# Fitting a nanobody to a VOC domain-containing protein

A tyrosine stood in a short loop of the target, offering a binder both an aromatic ring to lean against and a hydroxyl for hydrogen bonding. The target was a VOC domain-containing protein from a Paracoccaceae bacterium, and the binder was a nanobody. Every structure and outcome here came from computer predictions assessed at the interface, with nothing measured.

Target sequence: MIPNLAFKFSYTMVHLFHRKKGGIWFMMDSVHHGEPGLDQKMEKLKRNAIQLGEANLATLLVLPKNEISCSNIVIGQISGKLTPKRARQYLDQISNESTKDSSHDWFFEDGMVHFAVIPSETMEKAIEFSEKYGFKPSLTVGIPQSKKYDRVAIFKVHSSNNINVSELKRSPSEFEMEAVKLPKSASRDSQIIY

Starting nanobody: QVQLQESGGGLVQAGGSLRLSCAASGRTDSIAVMGWFRQAPGKEREFVAAISILLGTKNYADSVKGRFTISRDNAKNTVYLQMNSLKPEDTAVYYCAAIVVGSDGSLEDYWGQGTQVTVSS

Backbone model:
């Protein structure tokens, strides 16, 4: 079951979203890493989530699109199903280095293996942030901006949650999260490119 | 306030390597991004590389991808720029920079004084 709380991560910000079951995602708030009073703000957000009925604090983590690298490789038709071990071997063949410091998801279709790859550190830091403030990651995903990977990538199913990955609907439309527009002046004074 | 101190610049032959360091002090818990810019004589300052503190996300200018690597020491408020396969066109003053979240929530830019990197042919 996809949770009704989500953290959508960007370069420096985390956006907290909530939905009623089966409903549209609405932004509850957003935070900058390093903003003053962050601990107090996150505690308030946790209390608000509980008041909205999310007492278990199960949370979907959405990793940034910019962190996801997508690729595919033509292998032709195969007899039987492609195993995760064999898929990993194909990923290693198209990378310049071993992918031991990355997390991936994949699928096989029409003689091609499709990959979505993210640095493991990115996922680990998102989990660490969420757990620091008492939220319970249940599913960590990415939504690639690539025709090479046209579905939701699942990078981790957390063991405290009995999610059957093969039955999860992977349509990007189920993960559409609309951010509230920020005033233009709030971000324009920085000269450092994100 | 945040202070940034660069080190590691110098003279190197083309094809060589240098490692720049930038140590941050002061209100380091307010830093959201650290990175490197450079300015060659007669040119505008240009972005080189940055790392976000939240996720460790790394970004590079196209001109340095595959040759330069930014990293951060979690135990120290220090970022590094490993510069490999250096070319004469990498010659510049390299500035450490940080985006800091101010007490009013505004984003503030902080800069080091710069360190010279010279790549001879």
């Amino acid at each position: 079951m996809i949770p009704n709380l989500a953290f959508k991560f960007s370069y420096t910000m985390v956006h907290l979203f909530h939905r009623k079951k089966g409903g549209i995602w609405f932004m509850m708030d957003s935070v900058h890493h390093g903003e003053p009073g962050l601990d107090q703000k996150m505690e308030k957000l946790k209390r608000n989530a509980i008041q909205l009925g999310e007492a278990n604090l199960a949370t979907l983590l959405v990793l940034p699109k910019n962190e996801i690298s997508c690729s595919n490789i033509v292998i032709g038709q195969i007899s039987g199903k492609l195993t995760p071990k064999r898929a990993r071997q194909y990923l290693d063949q198209i990378s310049n280095e071993s992918t031991k410091d990355s997390s991936h998801d994949w699928f096989f279709e029409d003689g091609m293996v499709h990959f979505a790859v993210i640095p493991s550190e990115t996922m680990e830091k998102a989990i660490e942030f969420s757990e620091k403030y008492g939220f319970k990651p249940s599913l960590t995903v990415g939504i690639p901006q690539s025709k090479k990977y046209d579905r939701v990538a699942i990078f981790k199913v957390h063991s405290s949650n009995n999610i059957n990955v093969s039955e999860l609907k992977r349509s990007p439309s189920e993960f559409e999260m609309e951010a509230v527009k920020l005033p233009k002046s709030a971000s324009r004074d920085s000269q450092i490119i994100y | 306030q945040v202070q940034l101190q660069e080190s590691g610049g110098g003279l190197v032959q083309a094809g060589g390597s240098l490692r720049l360091s930038c140590a941050a002090s002061g209100r380091t818990d307010s830093i959201a991004v650290m990175g490197w810019f450079r300015q060659a004589p007669g040119k505008e300052r240009e972005f080189v590389a940055a790392i976000s503190i939240l996720l460790g996300t790394k970004n590079y200018a196209d001109s340095v991808k595959g040759r330069f690597t930014i990293s951060r020491d979690n135990a120290k408020n220090t970022v590094y720029l490993q510069m490999n396969s250096l070319k004469p066109e990498d010659t510049a003053v390299y500035y450490c920079a940080a985006i800091v979240v101010g007490s009013d929530g505004s984003l503030e830019d902080y800069w080091g004084q710069g360190t010279q990197v010279t790549v001879s042919s």

Numbering runs sequentially along each chain, without an antibody scheme. That tyrosine was the target's Y11, and the nanobody's CDR2 loop lay against it and reached toward a helical stretch from E121 to F129. CDR3 met the target's H32 to E35 and its tail around I192. All mutations were in the nanobody, and each trial was compared with the best design so far, the baseline.

## Trial 1

S30->N + G56->W was favored by the calculation and became the baseline. In CDR1, serine had only grazed the target's G34, whereas the longer asparagine hydrogen-bonded to its backbone. In CDR2, tryptophan laid a broad ring against the target's E121 and K125, which glycine had hardly reached. Charged side chains have hydrocarbon stems that can suit such a ring. The binder's K58 also gained a salt bridge to E121, while its T57 lost a hydrogen bond to the target's E67. Either mutation could have supplied the benefit.

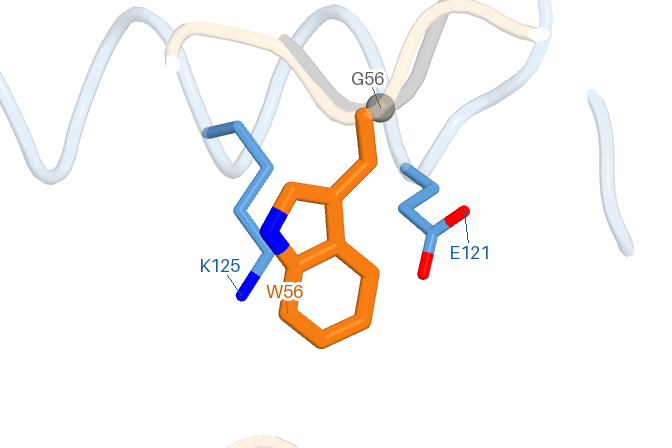
G56->W beside E121 and K125, with the old side chain gray, the new one orange and target residues blue. Throughout, dashed lines are the polar contacts of just the one model drawn; the text goes by what most predictions agree on, which may be fewer bonds.

## Trial 2

L55->P + G102->W was strongly disfavored. L55 of CDR2 had nestled among the target's F9, P64, T122, K125 and A126. The variant took a different pose, with proline just brushing the target's S166 and the CDR3 tryptophan lying against K81, where glycine had skimmed P36. Proline shortens the side chain and constrains the backbone, which may have dislodged the loop, although the bulky tryptophan could also have contributed.

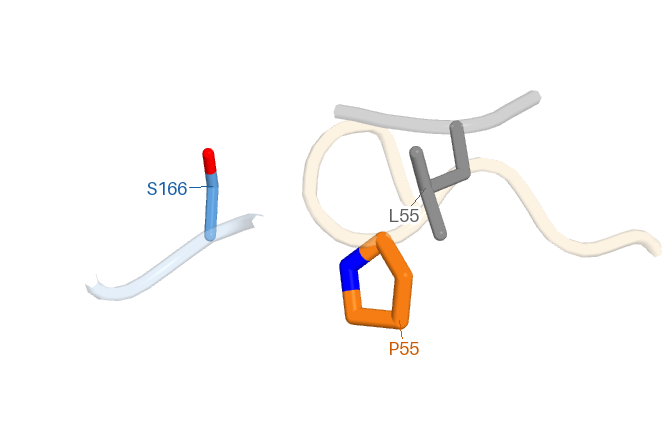
L55->P near target S166, with the old binder superimposed on the new pose.

## Trial 3

The calculation disfavored A50->I + G102->N. Isoleucine in CDR2 turned a glancing contact with the target's Y11 into close packing and added a backbone hydrogen bond, but the binder's N59 lost its own bond to Y11. Asparagine at 102 stayed as marginal to the target's P36 as glycine had been. The extra bulk near the tyrosine may simply have traded one interaction for another.

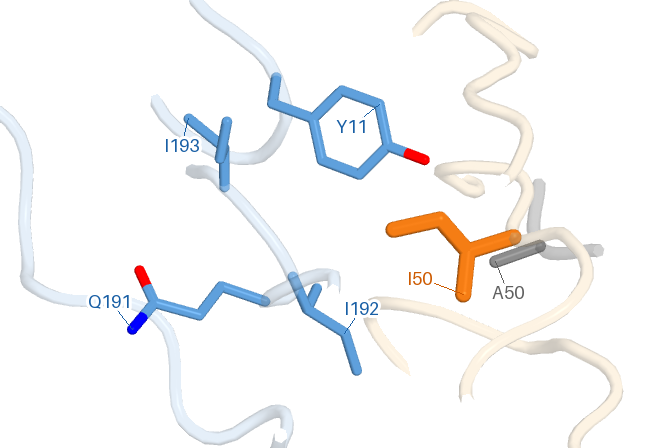
A50->I with target Y11, Q191, I192 and I193.

## Trial 4

L55->R + S103->N was heavily disfavored, and no reliable pose emerged. Arginine would have brought a positive charge into leucine's largely nonpolar niche, next to the target's K125. That seemed a likelier cause than the change to S103, which had only skirted the target's P36 from CDR3.

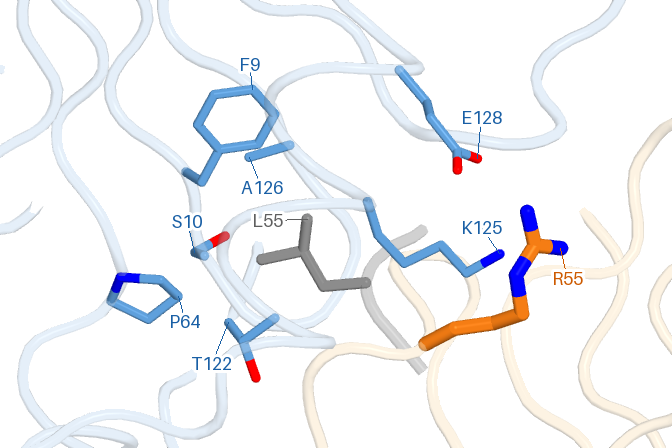
L55->R superimposed on the earlier design's pose, among target residues including F9, P64, T122, K125 and A126.

## Trial 5

With L54->Y + S106->T, the design was strongly disfavored and its placement became uncertain. L54 of CDR2 had filled a pocket lined by the target's F9, T12, M13, V14, H33 and F129, while S106 of CDR3 had no stable contact. Tyrosine's rigid, hydroxyl-tipped ring was plausibly too large or too polar for that space.

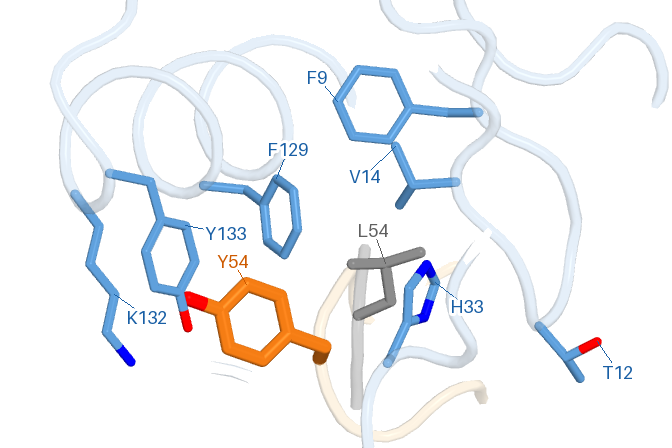
L54->Y with target residues including F9, T12, V14, H33 and F129.

## Trial 6

T57->I + I99->D was favored, and both mutations were carried forward. At 57 in CDR2, isoleucine met the same target residues as threonine, Y11 and E67, but replaced the hydroxyl with more hydrocarbon, a reasonable match for an aromatic ring. At 99 in CDR3, isoleucine had rested against the target's Y194. Aspartate instead lay along Q191 and I192, hydrogen-bonding to their backbone and to S190. Exposed backbone NH groups make good partners for a carboxylate, though the two mutations were not tested apart.

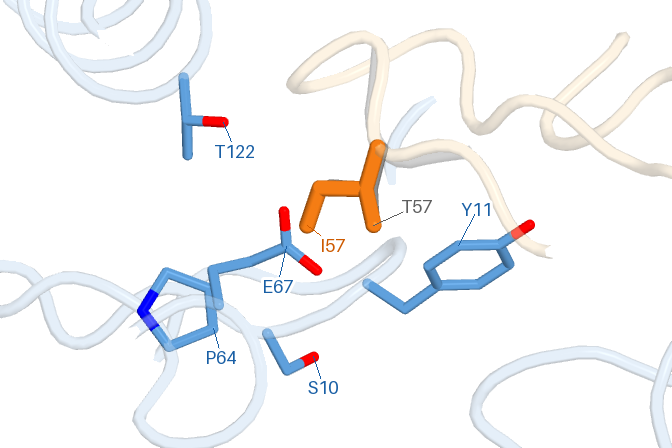
T57->I with target S10, Y11, P64, E67 and T122.

## Trial 7

L54->S + W56->Q was disfavored by a wide margin, leaving no dependable pose. Small, polar serine could hardly have filled leucine's pocket by the target's V14 and F129, and glutamine lacked the flat surface that tryptophan had set against E121 and K125. Either loss might have unseated CDR2.

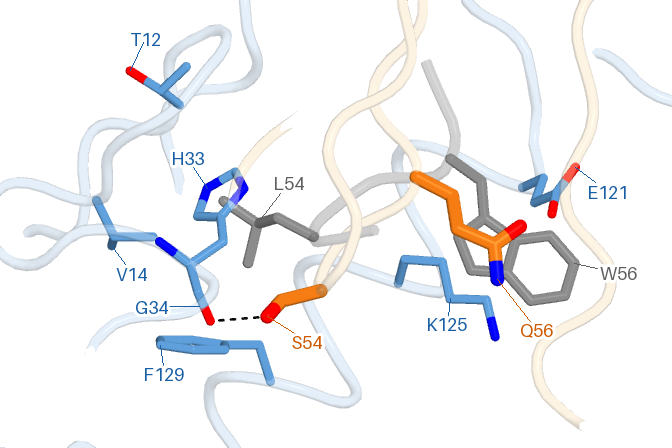
L54->S + W56->Q with target residues including V14, H33, E121, K125 and F129.

## Trial 8

N59->Q + V101->A + S103->A was disfavored by the calculation. Glutamine in CDR2 kept the hydrogen bond to the target's Y11, leaned on that residue and reached the backbone of Y194. In CDR3, alanine at 103 drew closer to the target's P36. But where V101 had sat firmly against H32, G34 and E35, alanine made only faint contact, a loss that may have outweighed the gains.

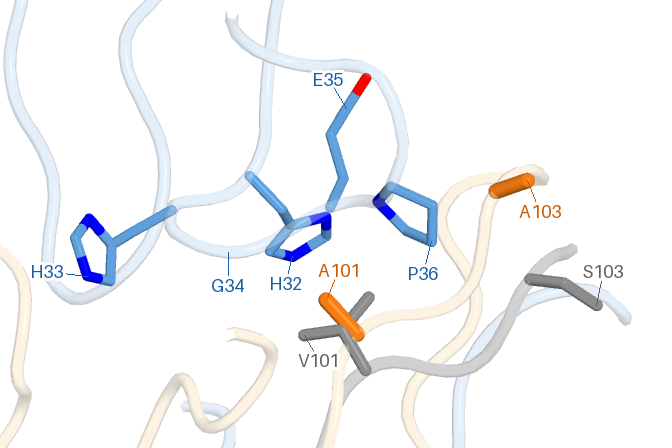
V101->A + S103->A along the target segment from H32 to P36.

## Trial 9

The calculation strongly disfavored M34->V + L54->Y + L55->Q and could not place the binder with confidence. M34 of CDR1 had scarcely met the target's I192, though shortening it might have disturbed the nanobody's own core. The more obvious suspects were in CDR2, where both leucines gave way to polar groups facing the nonpolar surface around the target's F9.

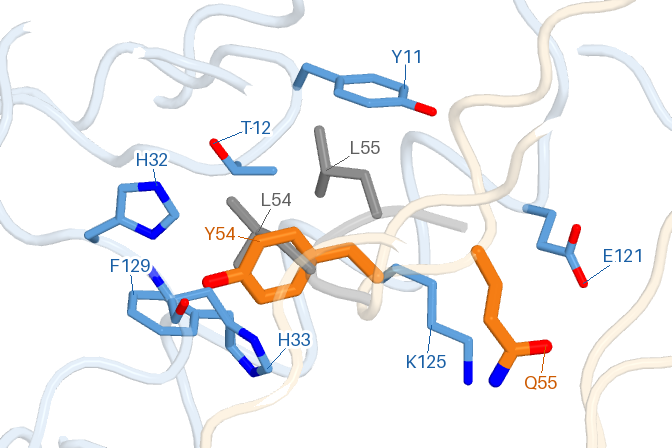
L54->Y + L55->Q superimposed on the earlier design's pose, near target residues including T12, H33, K125 and F129.

## Trial 10

M34->E + I57->S was also sharply disfavored, with no trustworthy pose. Serine removed most of the side chain that had lain against the target's Y11 and E67. Position 34 had little target contact and usually points into a nanobody's core, where glutamate's charge would be costly. The damage could have been to the interface, the fold or both.

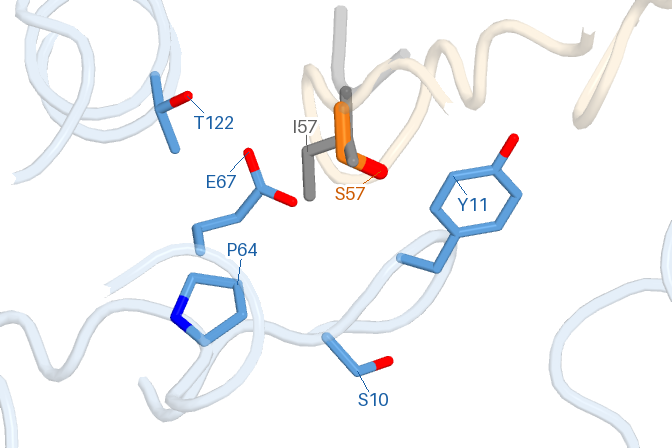
I57->S superimposed on the earlier design's pose, with target S10, Y11, P64, E67 and T122.

## Trial 11

The calculation favored S52->T + L107->T + D109->R, making it the new baseline. Threonine at 52 in CDR2 preserved serine's contact with the target's Y11, including the hydrogen bond to its backbone, and with an extra methyl group also reached T12.

Elsewhere, contacts thinned. In CDR3, position 107 left the target's S190 and Q191 and only brushed H32, while 109 went from grazing Q191 to having no stable partner. The binder's V33 and N59 lost their interactions with Y11, and D99 no longer held the target's tail. The added packing at 52 may have helped, but the contacts did not fully explain the gain.

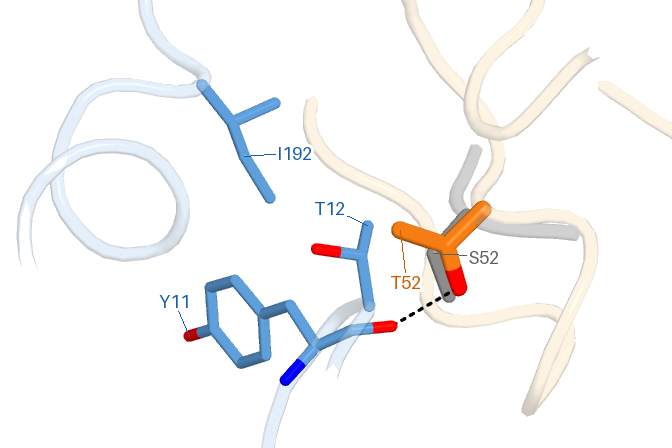
S52->T with target Y11, T12 and I192.

## Trial 12

I53->S + V101->P left the calculation essentially indifferent, so the baseline stayed. Serine in CDR2 lost most of isoleucine's contact with the target's H33, and proline kept valine's contacts with H32 and G34 but not E35. Meanwhile, the binder's S103 settled against the target's P36, and R109 hydrogen-bonded to the backbone of I192. Gains and losses may have cancelled.

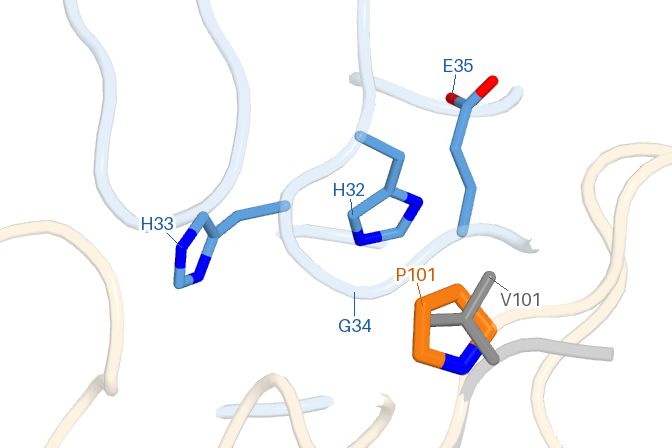
V101->P beside target H32, H33, G34 and E35.

## Trial 13

I57->T + S106->T was disfavored. Position 57 still lay against the target's Y11 and E67, and 106 still only skimmed R188, so the contacts offered no explanation. Together with trial 6, the result suggested a preference for the more hydrophobic isoleucine at 57, without isolating it.

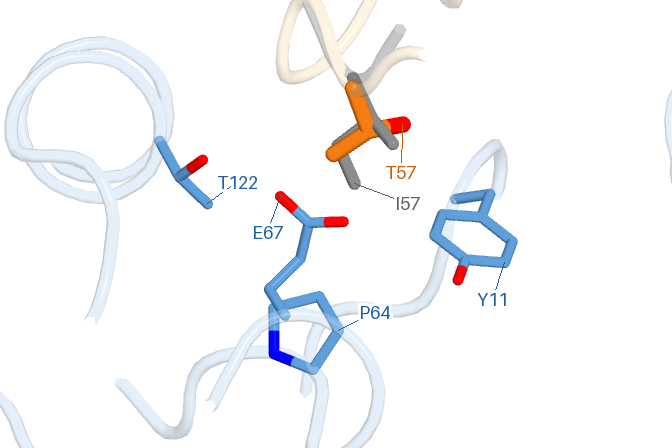
I57->T with target Y11, P64, E67 and T122.

## Trial 14

I53->Y + W56->D + D99->Y was strongly disfavored by the calculation. Aspartate at 56 formed a salt bridge with the target's K125, but it replaced tryptophan's broad ring with a negative charge close to E121. The binder's framework R72 also came near the like-charged K125. Tyrosine at 53 largely lost isoleucine's contact with the target's H33, while tyrosine at 99 found I192, where aspartate had been unengaged. Repulsion and lost packing probably cost more than the new contacts returned.

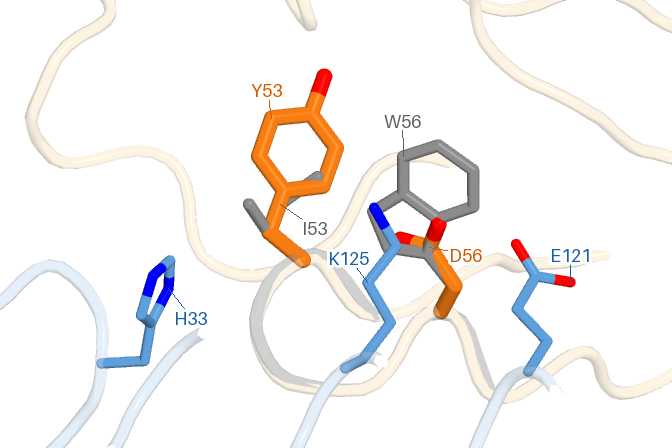
I53->Y + W56->D with target H33, E121 and K125.

## Trial 15

For V33->M + V101->T, the outcome was unfavorable. Threonine, shaped like valine but polar, kept contact with the target's H32 and E35 and hydrogen-bonded to the backbone of H33, yet no longer pressed against G34. Methionine in CDR1 only grazed the target's T12, where valine had grazed I192 as well. The binder's L54 also lost contact with F9, hinting that CDR2 sat less snugly.

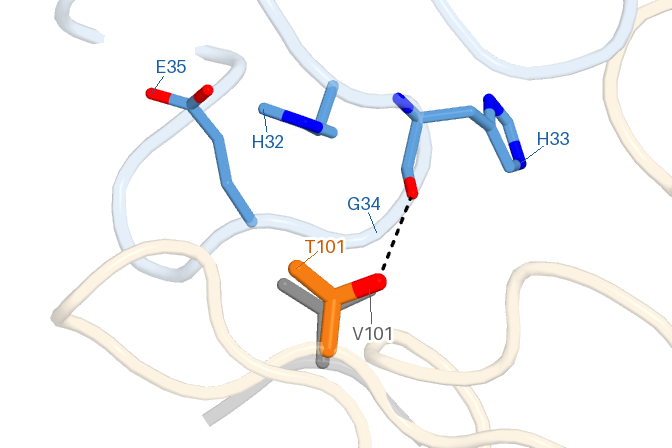
V101->T beside target H32, H33, G34 and E35.

## Trial 16

A32->F + L54->M + L55->I was disfavored, although the pose held. Methionine and isoleucine kept all of the leucines' target partners, as might be expected of similar aliphatic side chains. Phenylalanine in CDR1 retained alanine's contact with the target's T12 and added H32. However, the binder's T52 lost T12 and its V101 lost E35, so the larger ring or the reshaped CDR2 may have nudged neighboring residues away.

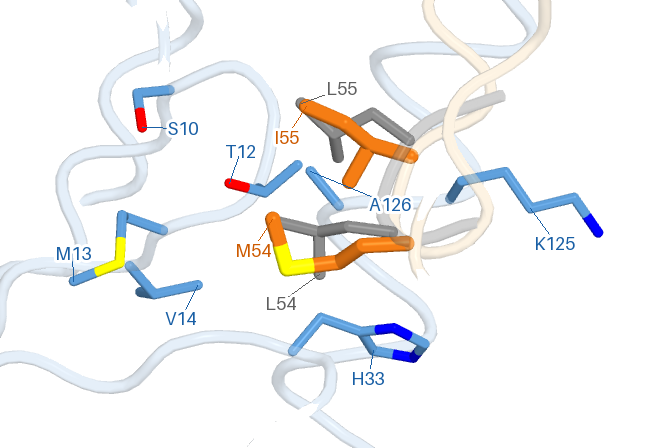
L54->M + L55->I among target residues including T12, M13, V14, H33, K125 and A126.

## Trial 17

D29->K + N30->D + L54->F was heavily disfavored and yielded no convincing pose. In CDR1, lysine reversed a charge at the fringe of the target's G34, and aspartate lacked the amide NH2 that asparagine could offer to the G34 backbone. Phenylalanine at 54 was nonpolar, so if that position was responsible, the pocket objected to a ring's size or shape even without a hydroxyl.

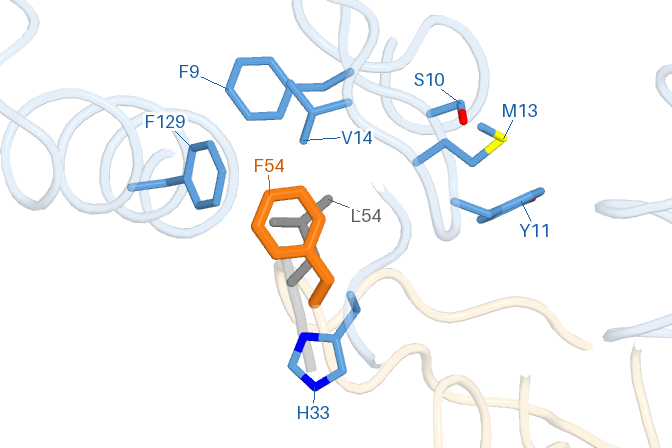
L54->F with target residues including F9, M13, V14, H33 and F129.

## Trial 18

The calculation strongly disfavored L54->N + D99->Y. Asparagine gave up leucine's pocket contacts for a hydrogen bond to the backbone of the target's H33, and tyrosine at the previously unengaged position 99 met I193. The pose shifted. The binder's A32, V33 and T52 gained contacts with the target's G34, I193 and H33, respectively, but N30 lost its bond to G34, I53 left H33 and L55 left P64. Asparagine is close to leucine in size, which suggested that the pocket also needed nonpolar character.

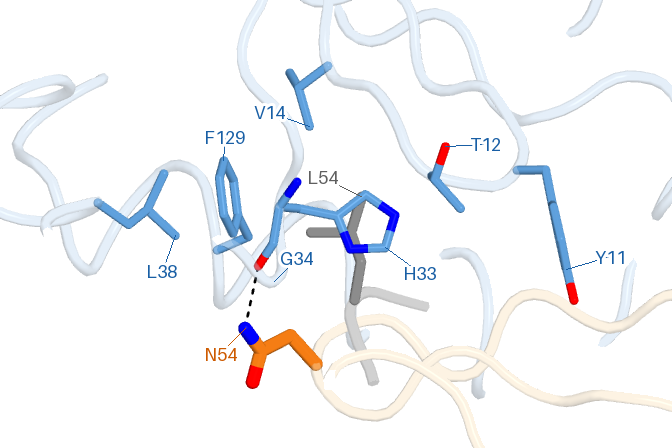
L54->N with target residues including T12, V14, H33, G34 and F129.

## What this target wants

The best design was the one from trial 11, carrying S30->N + S52->T + G56->W + T57->I + I99->D + L107->T + D109->R. The calculation favored it strongly over the starting nanobody, and its predicted interface was confident.

Final nanobody: QVQLQESGGGLVQAGGSLRLSCAASGRTDNIAVMGWFRQAPGKEREFVAAITILLWIKNYADSVKGRFTISRDNAKNTVYLQMNSLKPEDTAVYYCAADVVGSDGSTERYWGQGTQVTVSS

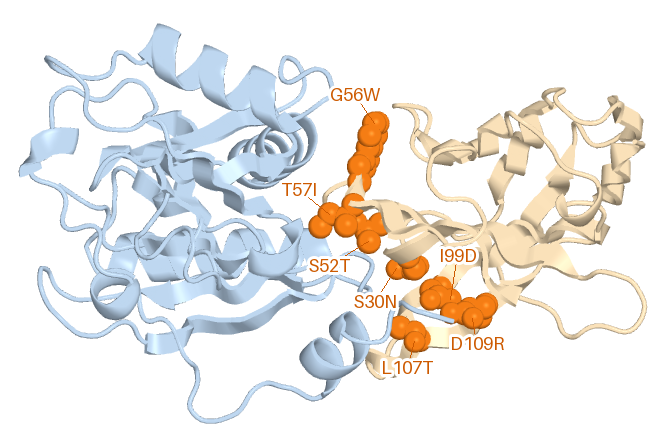
The final complex, with the target pale blue, the binder pale orange and side chains that differ from the start as orange spheres.

The predictions favored an interface built on CDR2, although mutations always came in groups, so preferences at single positions remained inferences. At its center were two leucines: L54 in the pocket by the target's V14, H33 and F129, and L55 among F9, P64 and the helix bearing A126. Every variant that changed either was disfavored, least severely when both stayed aliphatic.

Around them, the calculation favored a small hydroxyl side chain at 52 for the backbone of the target's Y11, isoleucine at 57 against that tyrosine, and a broad aromatic ring at 56 across E121 and K125, with the binder's K58 pairing with E121. At the edge, it favored asparagine at 30 for the target's G34 backbone and a compact nonpolar residue at 101 against H32 and G34. The binder's F47 and G105 touched the target's Y194 and R188, but the mutated positions 99, 107 and 109 made no firm contacts in the end.

The predictions argued against aromatic or polar side chains at 54, proline or polar and charged groups at 55, and a negative charge at 56 beside the target's E121. New hydrogen bonds and salt bridges did not rescue designs that had given up the nonpolar packing of CDR2.